# Designing a minibinder for a flavin reductase-like protein

The target is a flavin reductase-like domain-containing protein from Mycobacteriales. Its site combines strands, helices and loops, and offers both nonpolar surface and several arginines.

Target sequence, possibly a single domain: MNLVDTSDLEGALRRVYGQIPSGVLALGASVSGQLVGMAVSSFSTVSLDPPLLAVNIRNESTTWPHLAKSERIGISLLAHHQGEAGRQLSGPDLGTRFTNIEHVVDNSGAVFLTDALLWMDATHYDSLEAGDHTIHLLRLERTAEAEIGSPLVFHRSRFTVVVEE

Starting binder, 66 residues: MVKLNLDKPLTDDQAYEIYEELGIDGSDFDQLYRFIELEAKEQGRKPNEILYEYLKEHGVPVEAIR

The two are predicted to dock like this:
Amino acid sequence: MNLVDTSDLEGALRRVYGQIPSGVLALGASVSGQLVGMAVSSFSTVSLDPPLLAVNIRNESTTWPHLAKSERIGISLLAHHQGEAGRQLSGPDLGTRFTNIEHVVDNSGAVFLTDALLWMDATHYDSLEAGDHTIHLLRLERTAEAEIGSPLVFHRSRFTVVVEE
Amino acid sequence: MVKLNLDKPLTDDQAYEIYEELGIDGSDFDQLYRFIELEAKEQGRKPNEILYEYLKEHGVPVEAIR
Repeated sequence: MNLVDTSDLEGALRRVYGQIPSGVLALGASVSGQLVGMAVSSFSTVSLDPPLLAVNIRNESTTWPHLAKSERIGISLLAHHQGEAGRQLSGPDLGTRFTNIEHVVDNSGAVFLTDALLWMDATHYDSLEAGDHTIHLLRLERTAEAEIGSPLVFHRSRFTVVVEE
Repeated sequence: MVKLNLDKPLTDDQAYEIYEELGIDGSDFDQLYRFIELEAKEQGRKPNEILYEYLKEHGVPVEAIR
């Protein structure tokens, strides 16, 4: 084990963070009749009571301010086959991010991807500035789970090899 | 004209140029590139080969270099 000061890692910190496996959330809402969405892989469950989930959003995000205008934000945990949908939600032309992606617009304005593994909707609870990001705590209001499926996982852009013991 | 090295990792300056040309922010690009890396691994290709194709598809003037 050879510890290196983070101050000595100029440019390498993203690679170090990539060692930590993560799922991917699609966040979506209908705001003034327009679909707004983004993909997020920096998130964590926080609290059971109240039920809280944190998403970590870069302060320069131009999508998050529009998404945050909605009272309800739809959250979809991407299944393993939804890589292309997640890529599209990160792409150009904000008005076409949902094109050809199966989704549901709930009466609350939350938007869900129908082929996902887990669905939640949320309201804003609190936020905390955290360097070049803001931690947004979201209160989970409703949940639903798919009967079967496995999540899309990022881990150094590699398949995780499952060793059966 | 974006000059994209197919064999080397992107620098921060190169990433900035790319996402400005795409009309997205750095947060979106970081997420997009993670998906490109995953696709590259699945196909046995280098990530920047897929990024090159993506940029051409979206009308970004790009030249591949090595």

Every structure here is predicted, and each binding outcome is computed from the modelled interface rather than measured. Each round changes binder residues in the reference, which is the best design so far and initially the starting binder.

## Helix 2 and its neighbors

Problem 1. What happens on changing glutamine 31 to phenylalanine, phenylalanine 35 to isoleucine and tyrosine 54 to arginine?

Solution. Predicted affinity is lower. In the reference, binder Gln31 hydrogen-bonds to target Ser41, binder Phe35 rests against target Gly83, Gly86, Arg87, Leu152 and Phe154, and binder Tyr54 only grazes the site. The variant cannot be placed reliably, so no single change can be blamed.

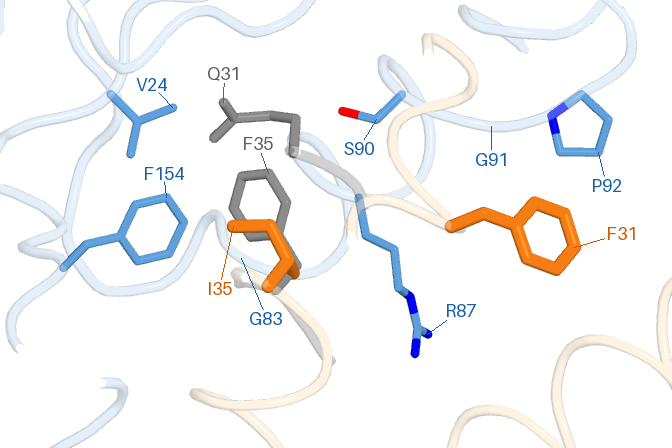
Phenylalanine 35 to isoleucine and glutamine 31 to phenylalanine are overlaid on the earlier pose, with old side chains gray, new ones orange and target residues, including Arg87 and Phe154, blue. The close-ups each come from a single predicted structure, whose polar contacts are dashed; only those that persist from model to model count as bonds in the text.

Problem 2. How does the binder fare with aspartate 25 to glycine, aspartate 30 to glutamate and glutamate 37 to proline?

Solution. The changes are predicted to weaken binding. Binder Asp25 hydrogen-bonds to target Thr62, and binder Asp30 pairs with target Arg14 and Arg58. The new contacts are uncertain, but glycine removes a bonding side chain, and proline may distort helix 2 where it meets target Ser157.

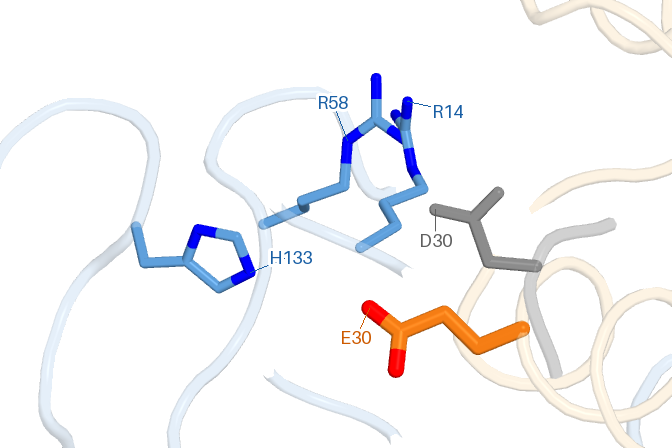
Aspartate 30 to glutamate is overlaid on the earlier pose beside target Arg14 and Arg58.

Problem 3. What follows from isoleucine 24 to proline, glutamate 37 to aspartate and glutamate 39 to arginine?

Solution. Predicted affinity falls, with no dependable bound arrangement. In the reference, binder Ile24 lies against target Gly91 and Pro92, while binder Glu39 forms a salt bridge with target Arg87. Arginine plausibly turns that attraction into repulsion, though this round does not isolate it.

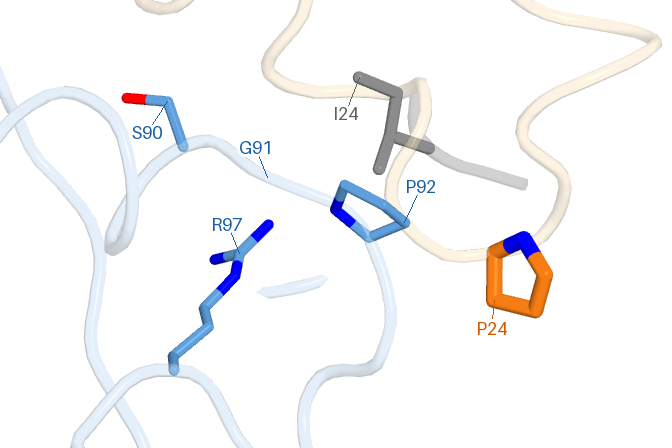
Isoleucine 24 to proline is overlaid on the earlier pose near target Gly91 and Pro92.

Problem 4. What is the effect of glutamine 14 to glutamate, glycine 26 to arginine and arginine 34 to lysine?

Solution. This set is predicted to strengthen binding and becomes the reference. Binder Arg26 leans on target Arg58, which glycine hardly reaches, and binder Asp28 gains a hydrogen bond to target Thr63. Binder Lys34 keeps arginine's contacts with target Ser41 and Phe154, while binder position 14 makes no lasting contact.

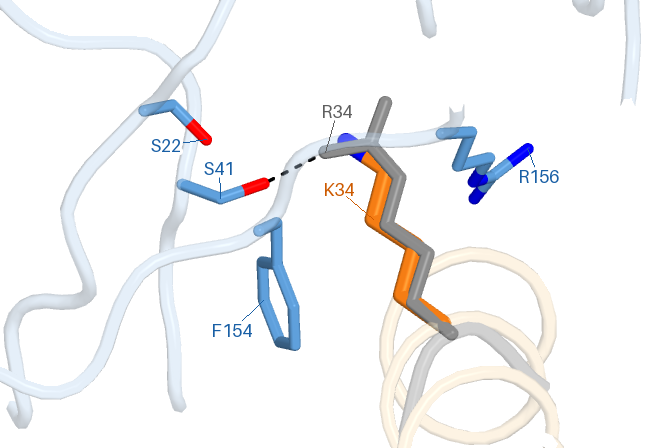
Arginine 34 to lysine is shown with target Ser41 and Phe154.

## The middle of helix 2

Problem 5. What does tyrosine 33 to arginine do?

Solution. Predicted affinity is much lower, and the binder's placement becomes uncertain. Binder Tyr33 has no stable target contact, so contacts do not explain the loss.

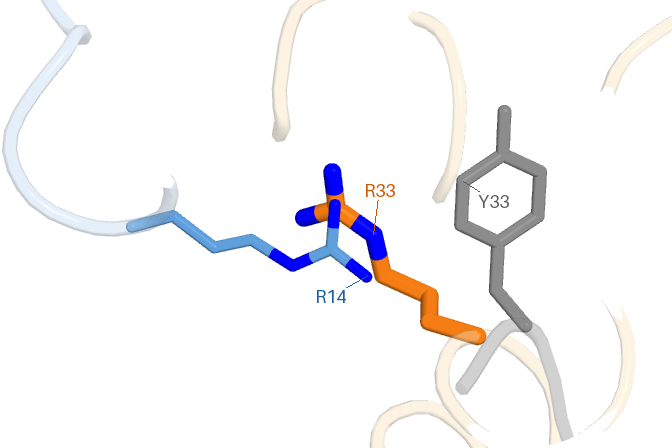
Tyrosine 33 to arginine is overlaid on the earlier pose with target Arg14.

Problem 6. How do glutamine 31 to phenylalanine, leucine 38 to alanine and tyrosine 54 to phenylalanine fare?

Solution. They are predicted to weaken binding. Binder Phe31 adds contact with target Val24 and Val40 but loses glutamine's hydrogen bonds to target Ser41. The short Ala38 no longer reaches target Leu152, and binder position 54 stays marginal. Either loss could outweigh the added packing.

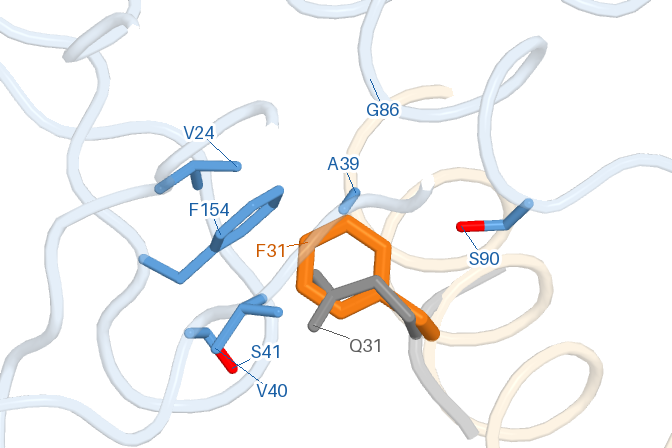
Glutamine 31 to phenylalanine appears among target Val24, Val40 and Ser41.

Problem 7. What comes of arginine 26 to glutamine, aspartate 28 to glycine and glutamine 31 to leucine?

Solution. Predicted affinity drops sharply, leaving no trustworthy pose. Glycine cannot reproduce binder Asp28's hydrogen bond to target Thr63 or its salt bridge with target Arg97, and leucine's side chain cannot hydrogen-bond to target Ser41. Losing these polar anchors together may explain the drop.

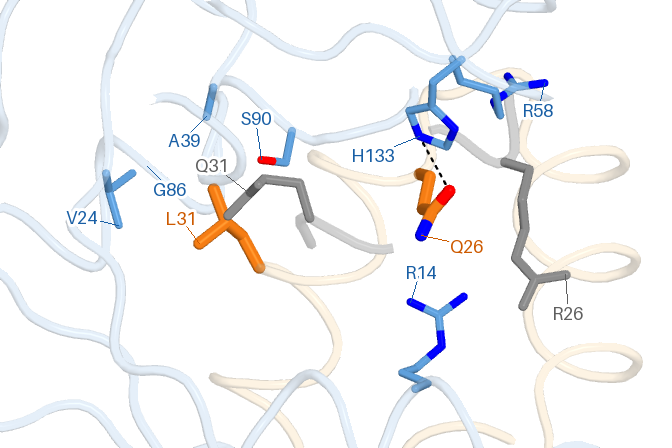
Glutamine 31 to leucine and arginine 26 to glutamine are shown with target Ala39, Arg58 and Ser90.

Problem 8. What happens with phenylalanine 35 to tyrosine?

Solution. It is predicted to weaken binding greatly. Binder Phe35 fills a largely nonpolar pocket lined by target Val24, Ala39, Gly83, Gly86, Arg87, Leu152 and Phe154. The variant's pose is unreliable, but the pocket probably lacks room or a partner for the added hydroxyl.

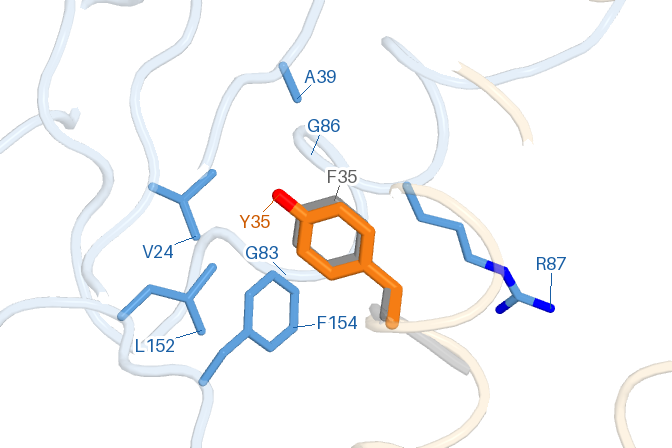
Phenylalanine 35 to tyrosine is shown among target Val24, Gly83, Gly86 and Phe154.

Problem 9. How does the binder respond to isoleucine 18 to leucine, leucine 32 to methionine and phenylalanine 35 to aspartate?

Solution. Predicted affinity is far lower, and no clear pose emerges. In the reference, binder Ile18 has no steady target partner and binder Leu32 touches target Arg87. Replacing the pocket-filling ring with a small, charged group is the likeliest cause, though it is not tested alone.

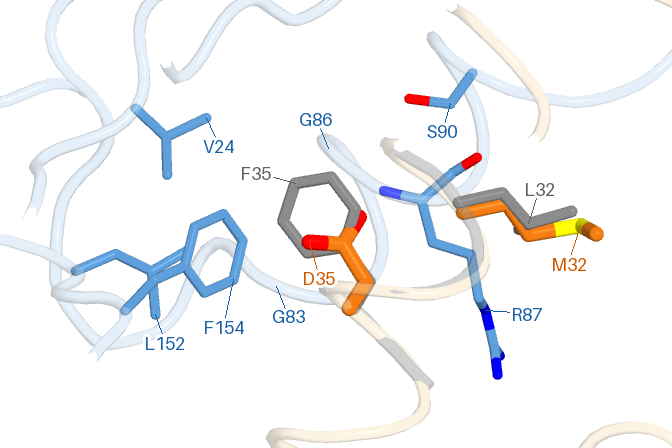
Phenylalanine 35 to aspartate and leucine 32 to methionine are overlaid on the earlier pose near target Arg87 and Phe154.

Problem 10. What does glutamine 31 to isoleucine do?

Solution. Predicted affinity is lower. Isoleucine still meets target Ala39 and Ser90 and adds Val40, but the hydrogen bonds to target Ser41 disappear. Binder Ser27, Phe35 and Leu38 also lose some packing, suggesting that the branched side chain disturbs how the helix sits.

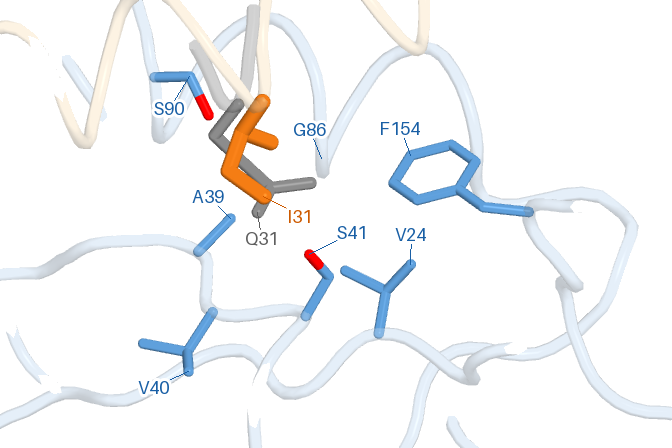
Glutamine 31 to isoleucine appears beside target Ala39, Val40 and Ser41.

## Helices 1 and 3 alongside helix 2

Problem 11. What follows from phenylalanine 35 to tyrosine together with histidine 58 to methionine?

Solution. The pair is predicted to weaken binding severely, and the new contacts are unresolved. Binder His58, in helix 3, normally touches target Pro92. The tyrosine alone is similarly damaging in round 8, so methionine offers no evident rescue.

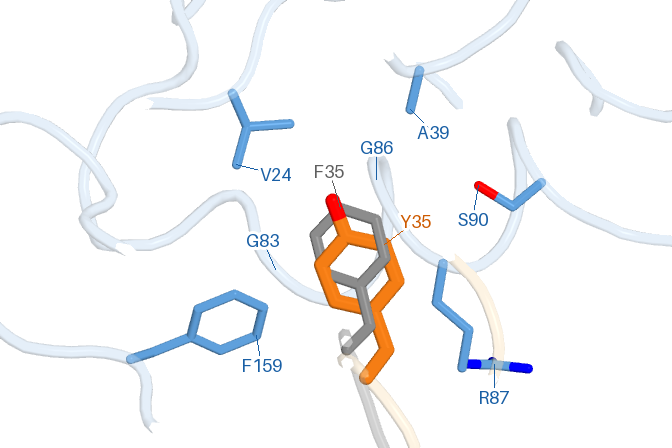
Phenylalanine 35 to tyrosine is shown with target Val24, Ala39 and Arg87.

Problem 12. What is the effect of tyrosine 19 to methionine?

Solution. Predicted affinity is higher, and the change is kept. Neither side chain at this helix 1 position holds a target contact. Elsewhere, binder Tyr54 settles against target Arg87 and binder Asp28 loses its bond to target Thr63. The benefit may be indirect, through packing within the binder.

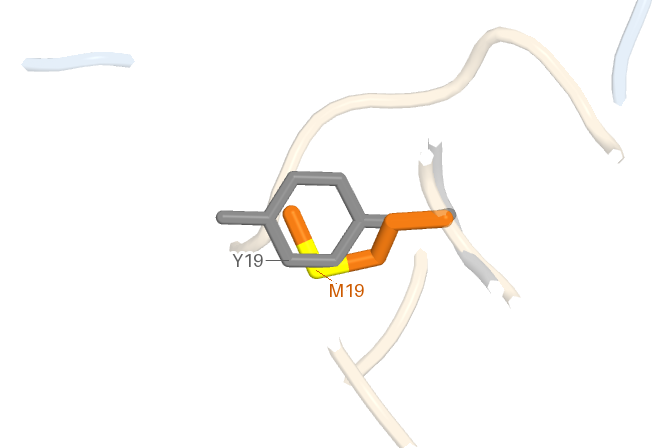
Tyrosine 19 to methionine is shown with no target residue close enough to draw.

Problem 13. How do tyrosine 33 to histidine and tyrosine 54 to leucine fare?

Solution. Predicted affinity falls steeply. Binder Leu54 still meets target Arg87, and binder position 33 loses only a glancing touch on target Arg156, so contacts explain little. Together with round 5, this suggests a structural role for Tyr33.

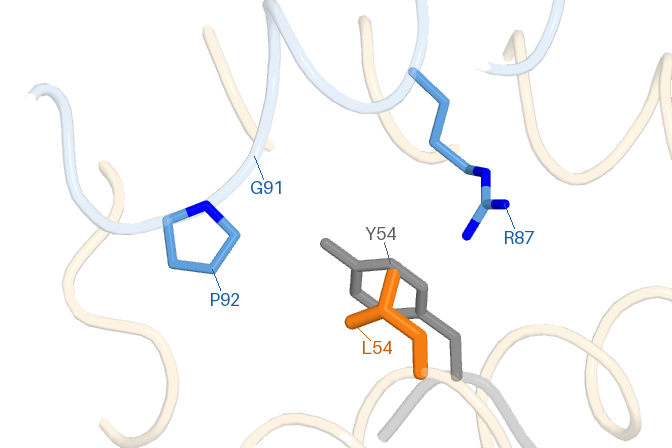
Tyrosine 54 to leucine appears near target Arg87, Gly91 and Pro92.

## Along the contact face of helix 2

Problem 14. What happens with lysine 34 to arginine?

Solution. This reversal is predicted to weaken binding. Both side chains hydrogen-bond to target Ser41 and lie against target Phe154, and binder Phe35 even gains contact with target Leu78. The round isolates a preference for lysine that the contacts do not explain.

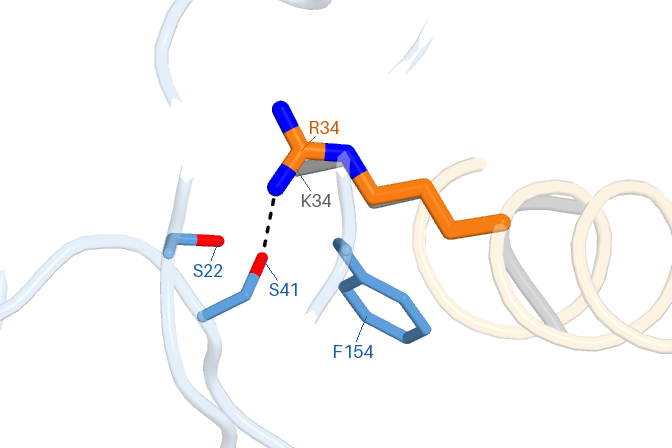
Lysine 34 to arginine is shown with target Ser22, Ser41 and Phe154.

Problem 15. What does serine 27 to glutamine do?

Solution. It is predicted to strengthen binding and joins the reference. Serine touches only target Arg58, whereas glutamine also reaches target Met38, Ile57 and Ser61 and hydrogen-bonds to the Arg58 backbone. Its extra length apparently fills unused space. Binder Asp28 also regains its bond to target Thr63.

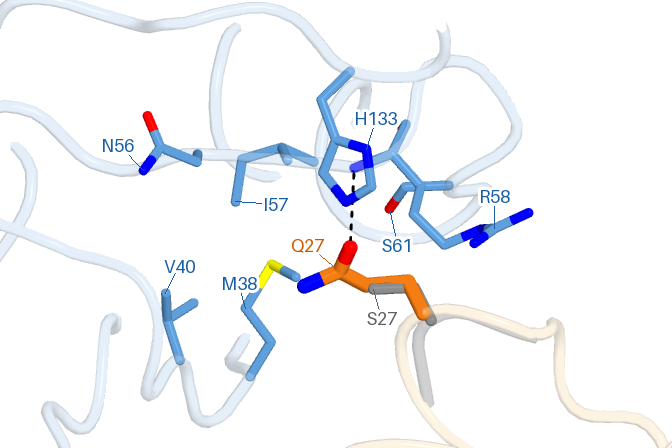
Serine 27 to glutamine appears among target Met38, Ile57, Arg58 and Ser61.

Problem 16. What comes of arginine 26 to proline?

Solution. Predicted affinity is about the same, so the reference keeps arginine. Proline retains contact with target Arg58, adds target Glu60 and removes a positive charge near target Arg14. It is probably tolerated because this position begins helix 2, where proline fits readily.

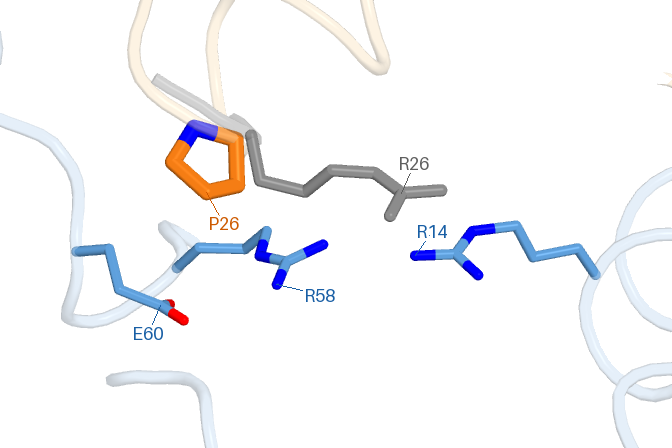
Arginine 26 to proline is shown beside target Arg14, Arg58 and Glu60.

Problem 17. How does the binder respond to glutamine 31 to methionine and leucine 38 to arginine?

Solution. Predicted affinity rises, and both changes carry forward. Binder Met31 gives up the hydrogen bonds to target Ser41 but lies along target Ala39, Val40, Ser41 and Phe154. Unbranched like glutamine, it may fit where phenylalanine, leucine and isoleucine struggle. Binder Arg38 preserves leucine's packing on target Leu152 and Phe154 and adds a hydrogen bond to the backbone of target His80. Either change could supply the gain.

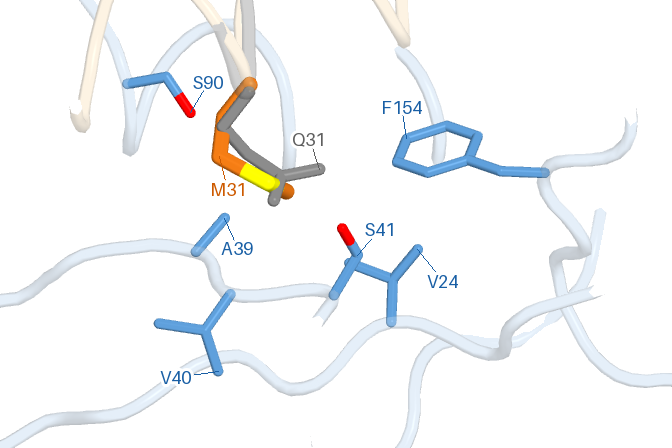
Glutamine 31 to methionine appears with target Ala39, Val40, Ser41 and Phe154.

Problem 18. What follows from leucine 22 to glutamate, aspartate 30 to glutamine and arginine 38 to glutamate?

Solution. These changes are predicted to weaken binding. Binder Glu22 gains packing against target Pro92, but the neutral Gln30 loses the salt bridge with target Arg14, and binder Glu38 loses contact with target His80 and Phe154. The salt bridge from binder Glu37 to target Arg156 also disappears, so several losses may contribute.

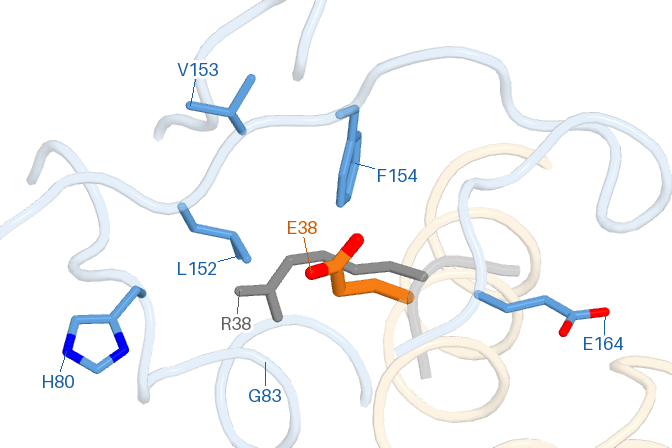
Arginine 38 to glutamate is shown near target His80, Leu152 and Phe154.

## The whole interface

The best design comes from round 17, with far higher predicted affinity than the start. It carries the new residues Glu14, Met19, Arg26, Gln27, Met31, Lys34 and Arg38.

Final sequence: MVKLNLDKPLTDDEAYEIMEELGIDRQDFDMLYKFIEREAKEQGRKPNEILYEYLKEHGVPVEAIR

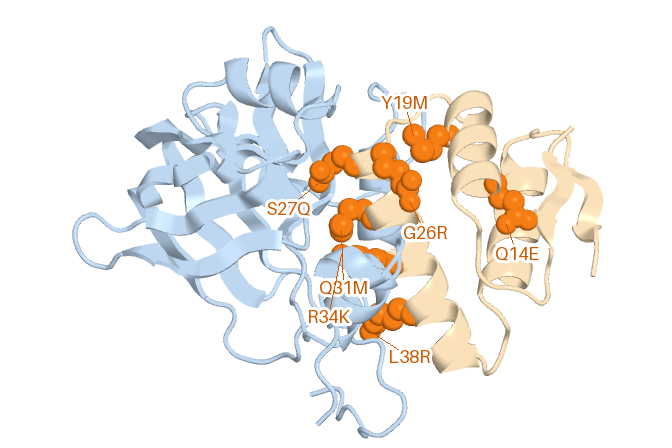
The final complex shows the target in pale blue and the binder in pale orange, with side chains that differ from the start as orange spheres.

The predictions favor a binder whose helix 2 presents a nonpolar center: phenylalanine at 35 in the pocket, and a flexible, unbranched side chain at 31, best seen as methionine paired with arginine at 38. Around it they favor glutamine at 27, reaching the backbone of target Arg58, and lysine at 34, bonding to target Ser41. Acidic binder residues at 28, 30, 37 and 39 meet target Arg97, Arg14, Arg156 and Arg87, respectively, while binder Asp25 holds target Thr62. Binder Met19 and Tyr33 are favored despite making little or no contact.

The predictions disfavor a hydroxyl or charge at 35, branched or aromatic side chains at 31, replacement of Tyr33, and combinations that strip away the acidic rim.